The target is a pyridoxamine 5'-phosphate oxidase family protein from Leptotrichiaceae.

Target sequence: MDIKKEFETIMKDQAQIALATSVNDIPNVRITNFFYCGDSKALFFGSAKNSKKIEEFASNSHVAFTTVPKNESKYVRAQGIIKKSEKTVYDVKEAFVAKNPKMEFIIDNFGDNLDLFEIPLSEVTVTLENQEVHKLKL

Starting antibody Fv, numbered sequentially along each chain: VH: QVQLKQSGPGLVQPSQSLSITCTVSGFPDPFKTVHWVRQSPGKGLEWLGVIFPGGTVTYNTPFTSRLSINKDNSKSQVFFKMNSLQSNDTAIYYCARRNNGKKGKREYWGQGTLVTVSA VL: DILLTQSPVILSVSPGERVSFSCRASQSVGESVHWYQQRTNGSPRLLIKYAFESMDGIPSRFSGSGSGTDFTLSINSVESEDIADYYCQQRDEYPRTFGAGTKLELK

The two are predicted to dock like this:
């Protein structure tokens, strides 16, 4: 069994994460589109500049996520430290569009009001069929 | 100036393979997203697939089993290969590119490669 | 796959007239419709992206409108160089799809 290949397939094929934040022990969660870059071992997503979650990141950069499966029971969970990327959504537009073609319109028309965020990953939890759970170091 | 130049095969026998090379010049941008489209009298314009700068490829579903798109960034070339050609694959095949960014106000197309599959 | 239906199949007009090209999508595509011109023996040329936005070098007589499922390309005063086939394309979903086209000819 090649857990790294299973991880890479999930991160390629699943389009969204549920991203969890916490401020003063009060949690919050939302769905966002993402892509994973194997070369940098980081997860990327865009956020509106004036969104509430950016204030939450500034207060507490510790986050967690799960991928959101569509038609299967496999998913990836991880924790990490979120940071604002030095890159813009325009710099990574192709990666977003390859995964979700609707991102082309969004970035082309609203990209000036989006910031790009990164979650570097070191260890992930991969859940496979039949609730088979594996930890993977990246 | 930005230019997409295609090598053309011409006449192809049934069941043979089609290979087209799209050579891209004049781009300062390292991103090489290239789309492939064909045009036939019976089906008009058909989007066949795309290769992204990172090498990810998305194919139109009917072509997934017989179409392969690859690239060589060092030569600024994109390779289109389609196997098992039949007469209804007779078409003009194009490669096309636009800069994918806020500045993407131009789209460039190759000159087209006429492919005739003999009956 | 998203079907794009273009009408009419042929437009015949006199020079200087206003013309409109219709494109209807089988489901909502938001504003993600592009319009192409193709002259005889030429490659397709992108005129309008995202329903409204003209590409560089496109004459101001061309304009686009619409959203959701119904889209229109207009030429407010047809010139002889506008003789061509016109296609719409959606980019909201893969596979990207084109309409069958409308031929513009002068009387």
């Amino acid at each position: 069994m090649d857990i790294k290949k299973e991880f890479e397939t999930i991160m390629k094929d699943q389009a969204q994460i549920a991203l969890a934040t916490s401020v003063n022990d009060i949690p919050n969660v939302r769905i966002t589109n993402f892509f994973y870059c194997g070369d940098s071992k980081a997860l990327f997503f865009g956020s509106a500049k004036n969104s509430k979650k950016i204030e939450e990141f500034a207060s507490n950069s510790h986050v967690a996520f799960t991928t959101v499966p569509k038609n299967e029971s496999k998913y990836v969970r991880a924790q990490g430290i979120i940071k604002k990327s030095e890159k813009t959504v325009y710099d990574v537009k192709e990666a977003f569009v390859a995964k979700n073609p609707k991102m082309e319109f969004i970035i082309d028309n609203f990209g000036d009001n989006l910031d790009l965020f990164e979650i570097p990953l070191s260890e992930v939890t991969v859940t496979l069929e039949n609730q088979e759970v594996h930890k993977l170091k990246l | 100036q930005v230019q997409l130049k295609q090598s053309g095969p011409g006449l192809v026998q049934p069941s043979q393979s089609l290979s087209i090379t799209c050579t891209v010049s004049g781009f300062p941008d390292p991103f090489k997203t290239v789309h492939w489209v064909r045009q036939s009298p019976g089906k008009g314009l058909e989007w066949l697939g795309v290769i992204f700068p990172g090498g990810t490829v998305t194919y139109n579903t009917p072509f997934t089993s017989r179409l392969s798109i690859n690239k060589d960034n060092s030569k600024s070339q994109v390779f289109f290969k389609m196997n098992s050609l039949q007469s209804n694959d007779t078409a003009i095949y194009y490669c096309a590119r636009r800069n994918n960014g806020k500045k993407g106000k131009r789209e460039y197309w190759g000159q087209g490669t006429l492919v005739t599959v003999s009956a | 796959d998203i079907l794009l239906t273009q009408s009419p199949v042929i437009l015949s007009v006199s020079p200087g007239e206003r013309v409109s090209f219709s494109c209807r999508a089988s489901q909502s595509v938001g504003e993600s419709v592009h319009w192409y011109q193709q002259r005889t023996n030429g490659s397709p040329r992108l005129l309008i992206k995202y329903a409204f936005e003209s590409m560089d070098g496109i004459p101001s007589r061309f304009s686009g409108s619409g959203s959701g499922t119904d889209f229109t390309l207009s030429i407010n005063s047809v010139e002889s160089e506008d003789i061509a086939d016109y296609y719409c394309q959606q980019r909201d979903e893969y596979p990207r799809t084109f309409g069958a086209g409308t031929k513009l000819e002068l009387k």

Every structure and binding outcome here is a prediction drawn from a modelled interface, not a measurement.

## Mutant 1

Q: What does VH G101S + VL Y50N do to the starting design?

A: It brings a large predicted loss, and the model cannot place the binder reliably. VH Gly101 has no steady contact, whereas VL Tyr50 lies against target Glu104, Phe105 and Asp108 and hydrogen-bonds to Asp108. The smaller asparagine probably cannot cover that patch.

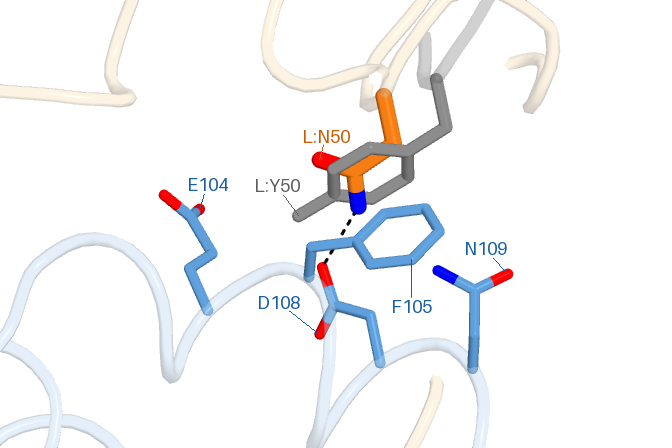
VL Y50N, old side chain gray and new orange, with target Glu104, Phe105, Asp108 and Asn109 in blue. In every panel, a dashed line is a polar contact in that particular model; some don't hold up in repeat predictions, and the text doesn't count them.

## Mutant 2

Q: How does VH F52V + VH G101D compare with the running best, still the starting design?

A: Predicted binding is about the same. VH Phe52 rests on target Ala98, and valine keeps that nonpolar contact while also reaching Glu94. Neither glycine nor aspartate at VH 101 engages the target.

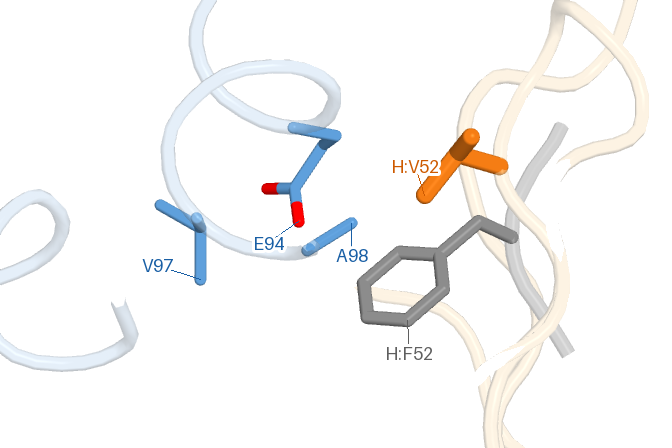
VH F52V beside target Glu94, Val97 and Ala98.

## Mutant 3

Q: What follows from VH R98Y + VL Y94R?

A: The mutant is far less likely to bind, by the model, and its placement is uncertain. Tyrosine cannot keep VH Arg98's salt bridges to target Glu104 and Asp108. VL Tyr94, which hydrogen-bonds to the target's Val97 backbone and touches Pro101, also goes. Either removal could be responsible.

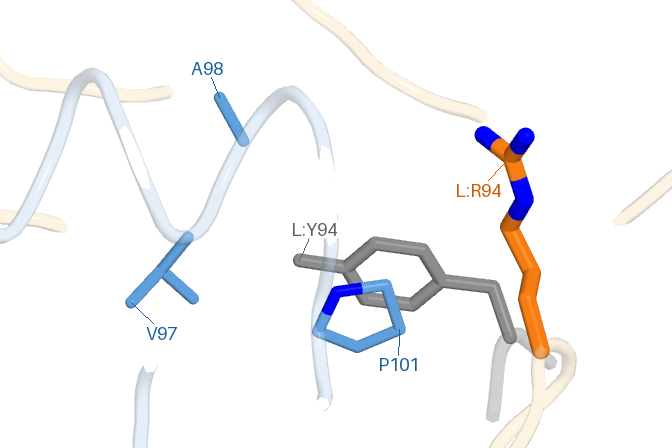
VL Y94R laid onto the earlier pose, with target Val97, Ala98 and Pro101.

## Mutant 4

Q: How does VH F52Y + VH N100Y fare?

A: The predicted loss is large, with no dependable binding geometry. VH Asn100 hydrogen-bonds to target Glu94, and VH Phe52 meets target Ala98. Enlarging both may crowd this helix.

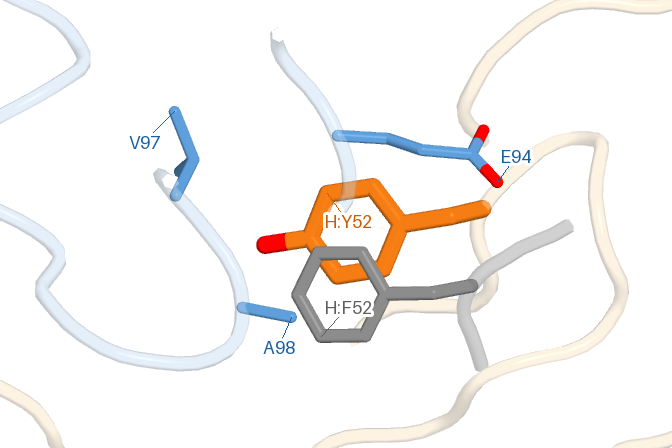
VH F52Y near target Glu94, Val97 and Ala98.

## Mutant 5

Q: What is the effect of VH T33R + VL D92L?

A: The prediction holds roughly level. VH Arg33 replaces threonine's hydrogen bond to target Glu94 with salt bridges to Glu94 and Glu104, but approaches the target's positive Lys93. VL Leu92 merely packs against target Lys102, where aspartate forms a salt bridge. With other VL contacts also lost, the changes may cancel.

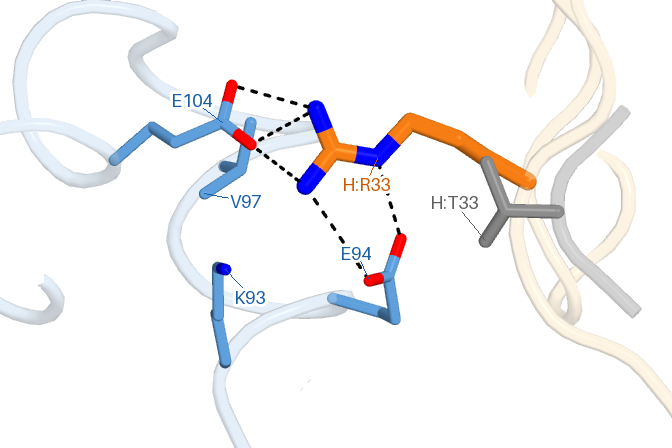
VH T33R among target Lys93, Glu94, Val97 and Glu104.

## Mutant 6

Q: What happens with VH K102R + VL Y94H?

A: A large predicted loss follows, leaving the complex ill-defined. Arginine keeps the charge that pairs VH Lys102 with target Asp112, so suspicion falls more on VL His94, which may be too short for tyrosine's hydrogen bond to target Val97.

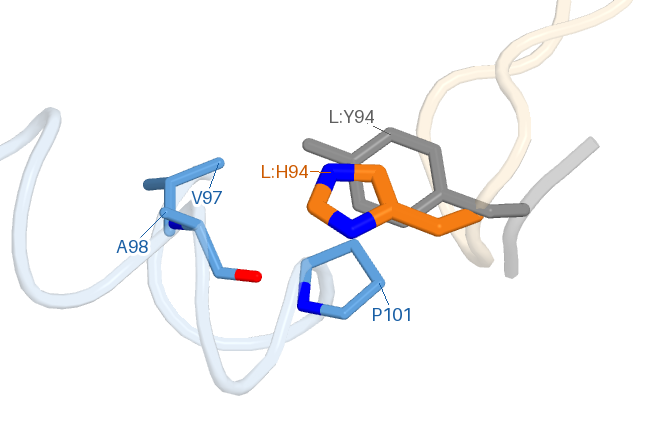
VL Y94H facing target Val97, Ala98 and Pro101.

## Mutant 7

Q: Where does VH T33K + VH T58V lead?

A: It gives a predicted gain and becomes the running best. VH Lys33 trades threonine's hydrogen bond to target Glu94 for a salt bridge to Glu104. VH Val58 settles against target Ala98, a nonpolar contact that threonine lacks. Target Glu94 now hydrogen-bonds to VH Gly54 and Thr56, while VL Tyr50 loses its bond to target Asp108. Neither edit can be credited alone.

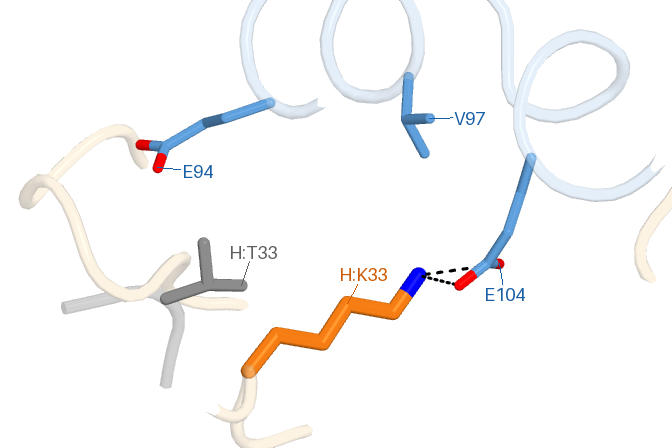
VH T33K with target Glu94, Val97 and Glu104.

## Mutant 8

Q: With those edits carried forward, what does VH N100M + VL Y50W do?

A: By the model, binding becomes far less likely. VL Trp50 meets target Phe105 as tyrosine does, and VH 100 has no steady contact either way. VL Asp92 loses a backbone hydrogen bond to target Lys102, but the contacts hardly explain so large a drop.

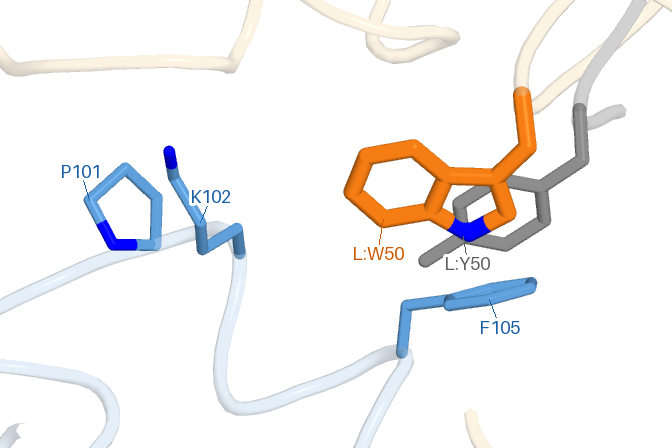
VL Y50W beside target Pro101, Lys102 and Phe105.

## Mutant 9

Q: How does VL Y50Q + VL Y94L compare with the running best?

A: It shows a large predicted loss and no trustworthy placement. Two rings disappear together: VL Tyr50 from target Phe105, and VL Tyr94 from target Ala98 and Pro101. Leucine's side chain also cannot hydrogen-bond to target Val97.

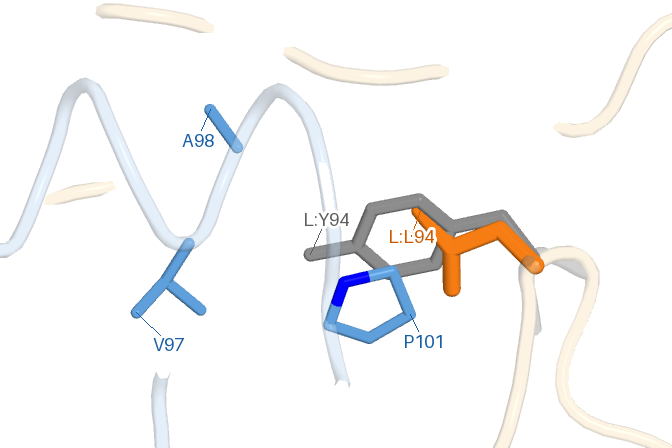
VL Y94L laid onto the earlier pose, with target Val97, Ala98 and Pro101.

## Mutant 10

Q: What comes of VH G55T + VL Y94M?

A: Predicted binding falls steeply, and the pose is unresolved. Methionine lacks the ring and hydroxyl of VL Tyr94. VH Gly55 only grazes target Glu94, but threonine might distort the loop that holds this carboxylate.

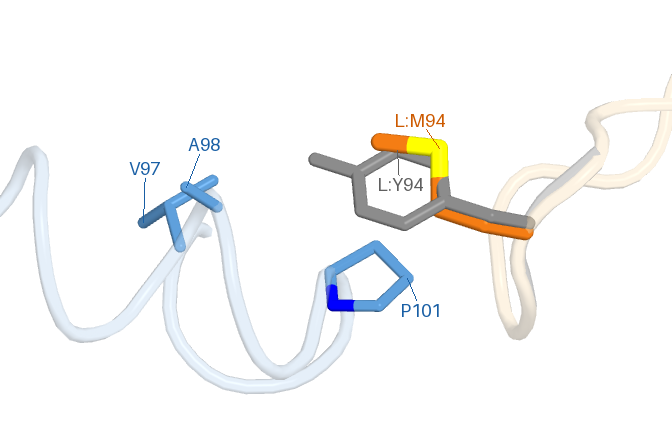
VL Y94M laid onto the earlier pose, near target Val97, Ala98 and Pro101.

## Mutant 11

Q: What does the model make of VH P53S + VH N100V?

A: It predicts a large loss. VH Ser53 hydrogen-bonds to target Glu94, which proline only brushes, yet the bonds from VH Gly54 and Thr56 to that glutamate vanish. Proline may hold the loop in shape. VH Val100, like the asparagine it replaces, makes no steady contact, though it could still contribute.

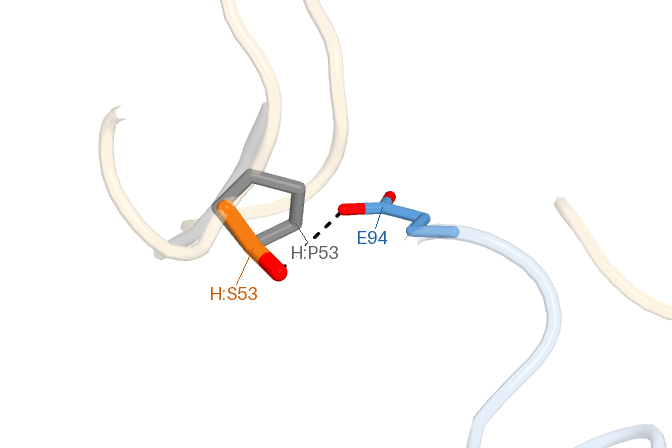
VH P53S and target Glu94, with the old binder laid onto the new pose.

## Mutant 12

Q: How does VL R91H + VL Y94E turn out?

A: This mutant is much less likely to bind, by the model, which finds no convincing arrangement. VL Arg91 only skims target Pro101, so the likelier cause is replacing VL Tyr94 with a charged group beside the target's nonpolar Ala98 and Pro101.

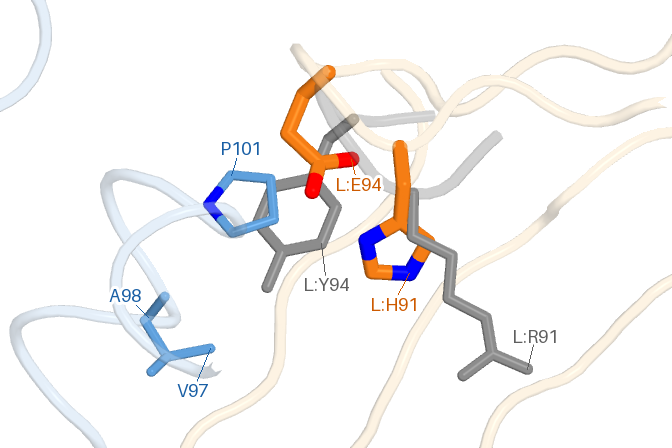
VL R91H + VL Y94E with target Val97, Ala98 and Pro101.

## Mutant 13

Q: What results from VH N100D + VL Y94F?

A: There is a predicted loss, milder than in the earlier VL 94 mutants. VL Phe94 still covers target Ala98 and Pro101 but lacks the hydroxyl that bonds to Val97, suggesting that the ring does part of the job. VH Asp100 also puts a negative charge near target Glu104, where asparagine has no steady contact, so the hydroxyl's share is unclear.

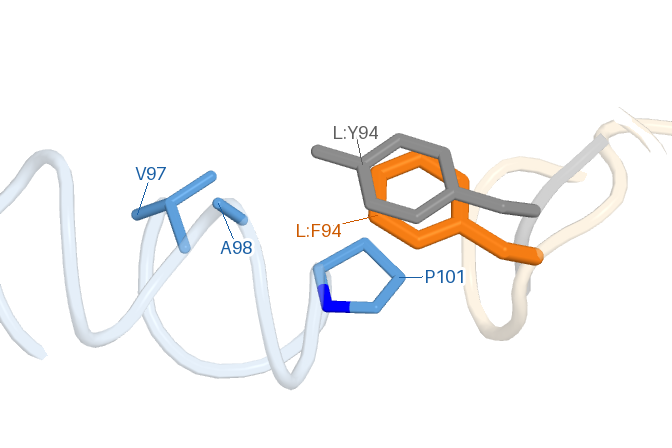
VL Y94F against target Val97, Ala98 and Pro101.

## Mutant 14

Q: What is predicted for VL D92Y + VL Y94L?

A: The predicted loss is large, and the binder's position is doubtful. VL Asp92's salt bridge to target Lys102 goes along with the VL Tyr94 ring. A tyrosine two positions away apparently does not compensate.

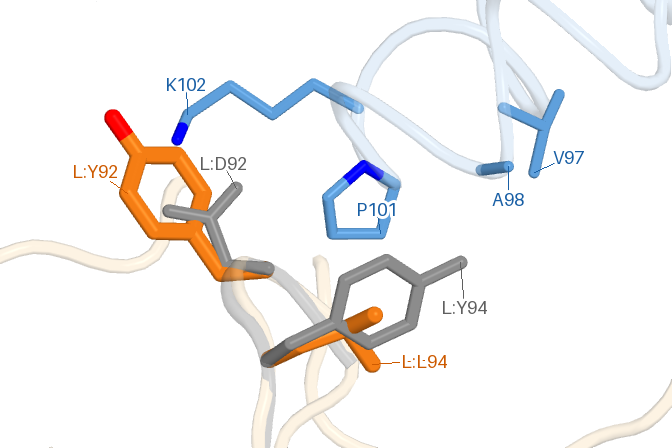
VL D92Y + VL Y94L laid onto the earlier pose, with target Val97, Ala98, Pro101 and Lys102.

## Mutant 15

Q: How does VH G101P + VL Y94I perform?

A: Binding is far less likely, by the model, with no settled pose. Branched isoleucine offers neither the flat face nor the hydroxyl of VL Tyr94. VH Gly101 has no steady contact to lose, though proline could reshape its loop.

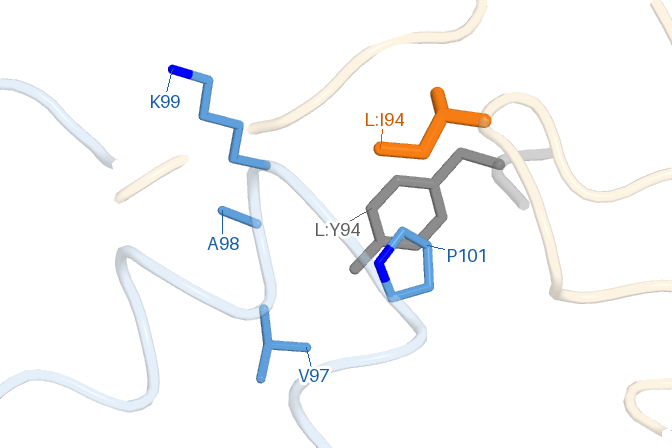
VL Y94I near target Val97, Ala98, Lys99 and Pro101.

## Mutant 16

Q: What does VH N100S + VL G30D do?

A: The prediction is essentially unchanged, and the running best stays. Neither position holds the target steadily before or after, which probably explains the tolerance of these small polar residues.

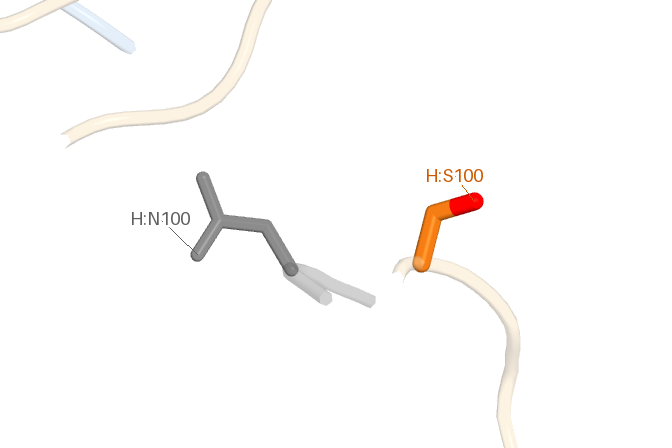
VH N100S, with the old binder laid onto the new pose and no target residue close enough to draw.

## Mutant 17

Q: What follows from VL S32F + VL R96L?

A: A predicted gain makes this the running best. VL Phe32 reaches target Lys102 and Phe105, where serine has no steady contact. VL Leu96 lies on target Pro101, replacing an arginine that only grazes Glu104. VH Asn100 gains a hydrogen bond to target Glu104 and VL Tyr94 extends onto target Lys99 and Asn100, while VL Asp92 keeps only its salt bridge. Better nonpolar coverage is a plausible cause, though the edits are not tested separately.

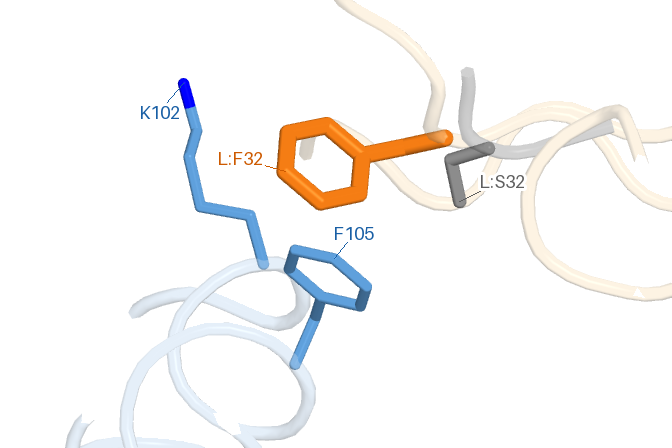
VL S32F beside target Lys102 and Phe105.

## The resulting design

Mutant 17 is the overall best, carrying VH T33K + VH T58V + VL S32F + VL R96L. It has a confidently modelled interface and a large predicted gain over the start.

Final sequence: VH: QVQLKQSGPGLVQPSQSLSITCTVSGFPDPFKKVHWVRQSPGKGLEWLGVIFPGGTVVYNTPFTSRLSINKDNSKSQVFFKMNSLQSNDTAIYYCARRNNGKKGKREYWGQGTLVTVSA VL: DILLTQSPVILSVSPGERVSFSCRASQSVGEFVHWYQQRTNGSPRLLIKYAFESMDGIPSRFSGSGSGTDFTLSINSVESEDIADYYCQQRDEYPLTFGAGTKLELK

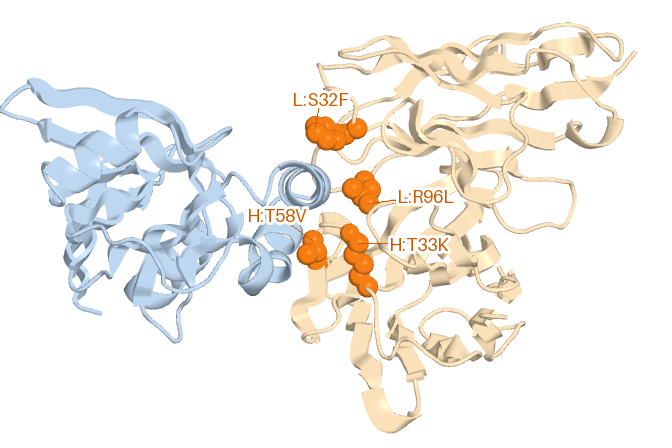
The whole final complex, target pale blue and binder pale orange, with side chains that differ from the start as orange spheres.

## What the target wants

The predictions favor aromatic and nonpolar cover over the target's helical surface: VH Phe52 and Val58 on target Ala98, VL Leu96 on target Pro101, and VL Phe32 and Tyr50 on target Phe105. VL Tyr94 appears central, combining ring packing with a hydrogen bond to the target's Val97 backbone. Every mutant replacing it shows a predicted loss, though each carries a second edit.

Around this patch, the model favors complementary polar groups. Target Glu104 pairs with VH Lys33 and Asn100, target Lys102 with VL Asp92, and target Lys70 with VL Glu93. Target Glu94 takes hydrogen bonds from the VH Gly54 backbone and VH Thr56.

The paired edits argue against replacing VL Tyr94 or Tyr50, even with another aromatic, disturbing the loop at VH Pro53 and Gly55, or placing a negative charge near target Glu104.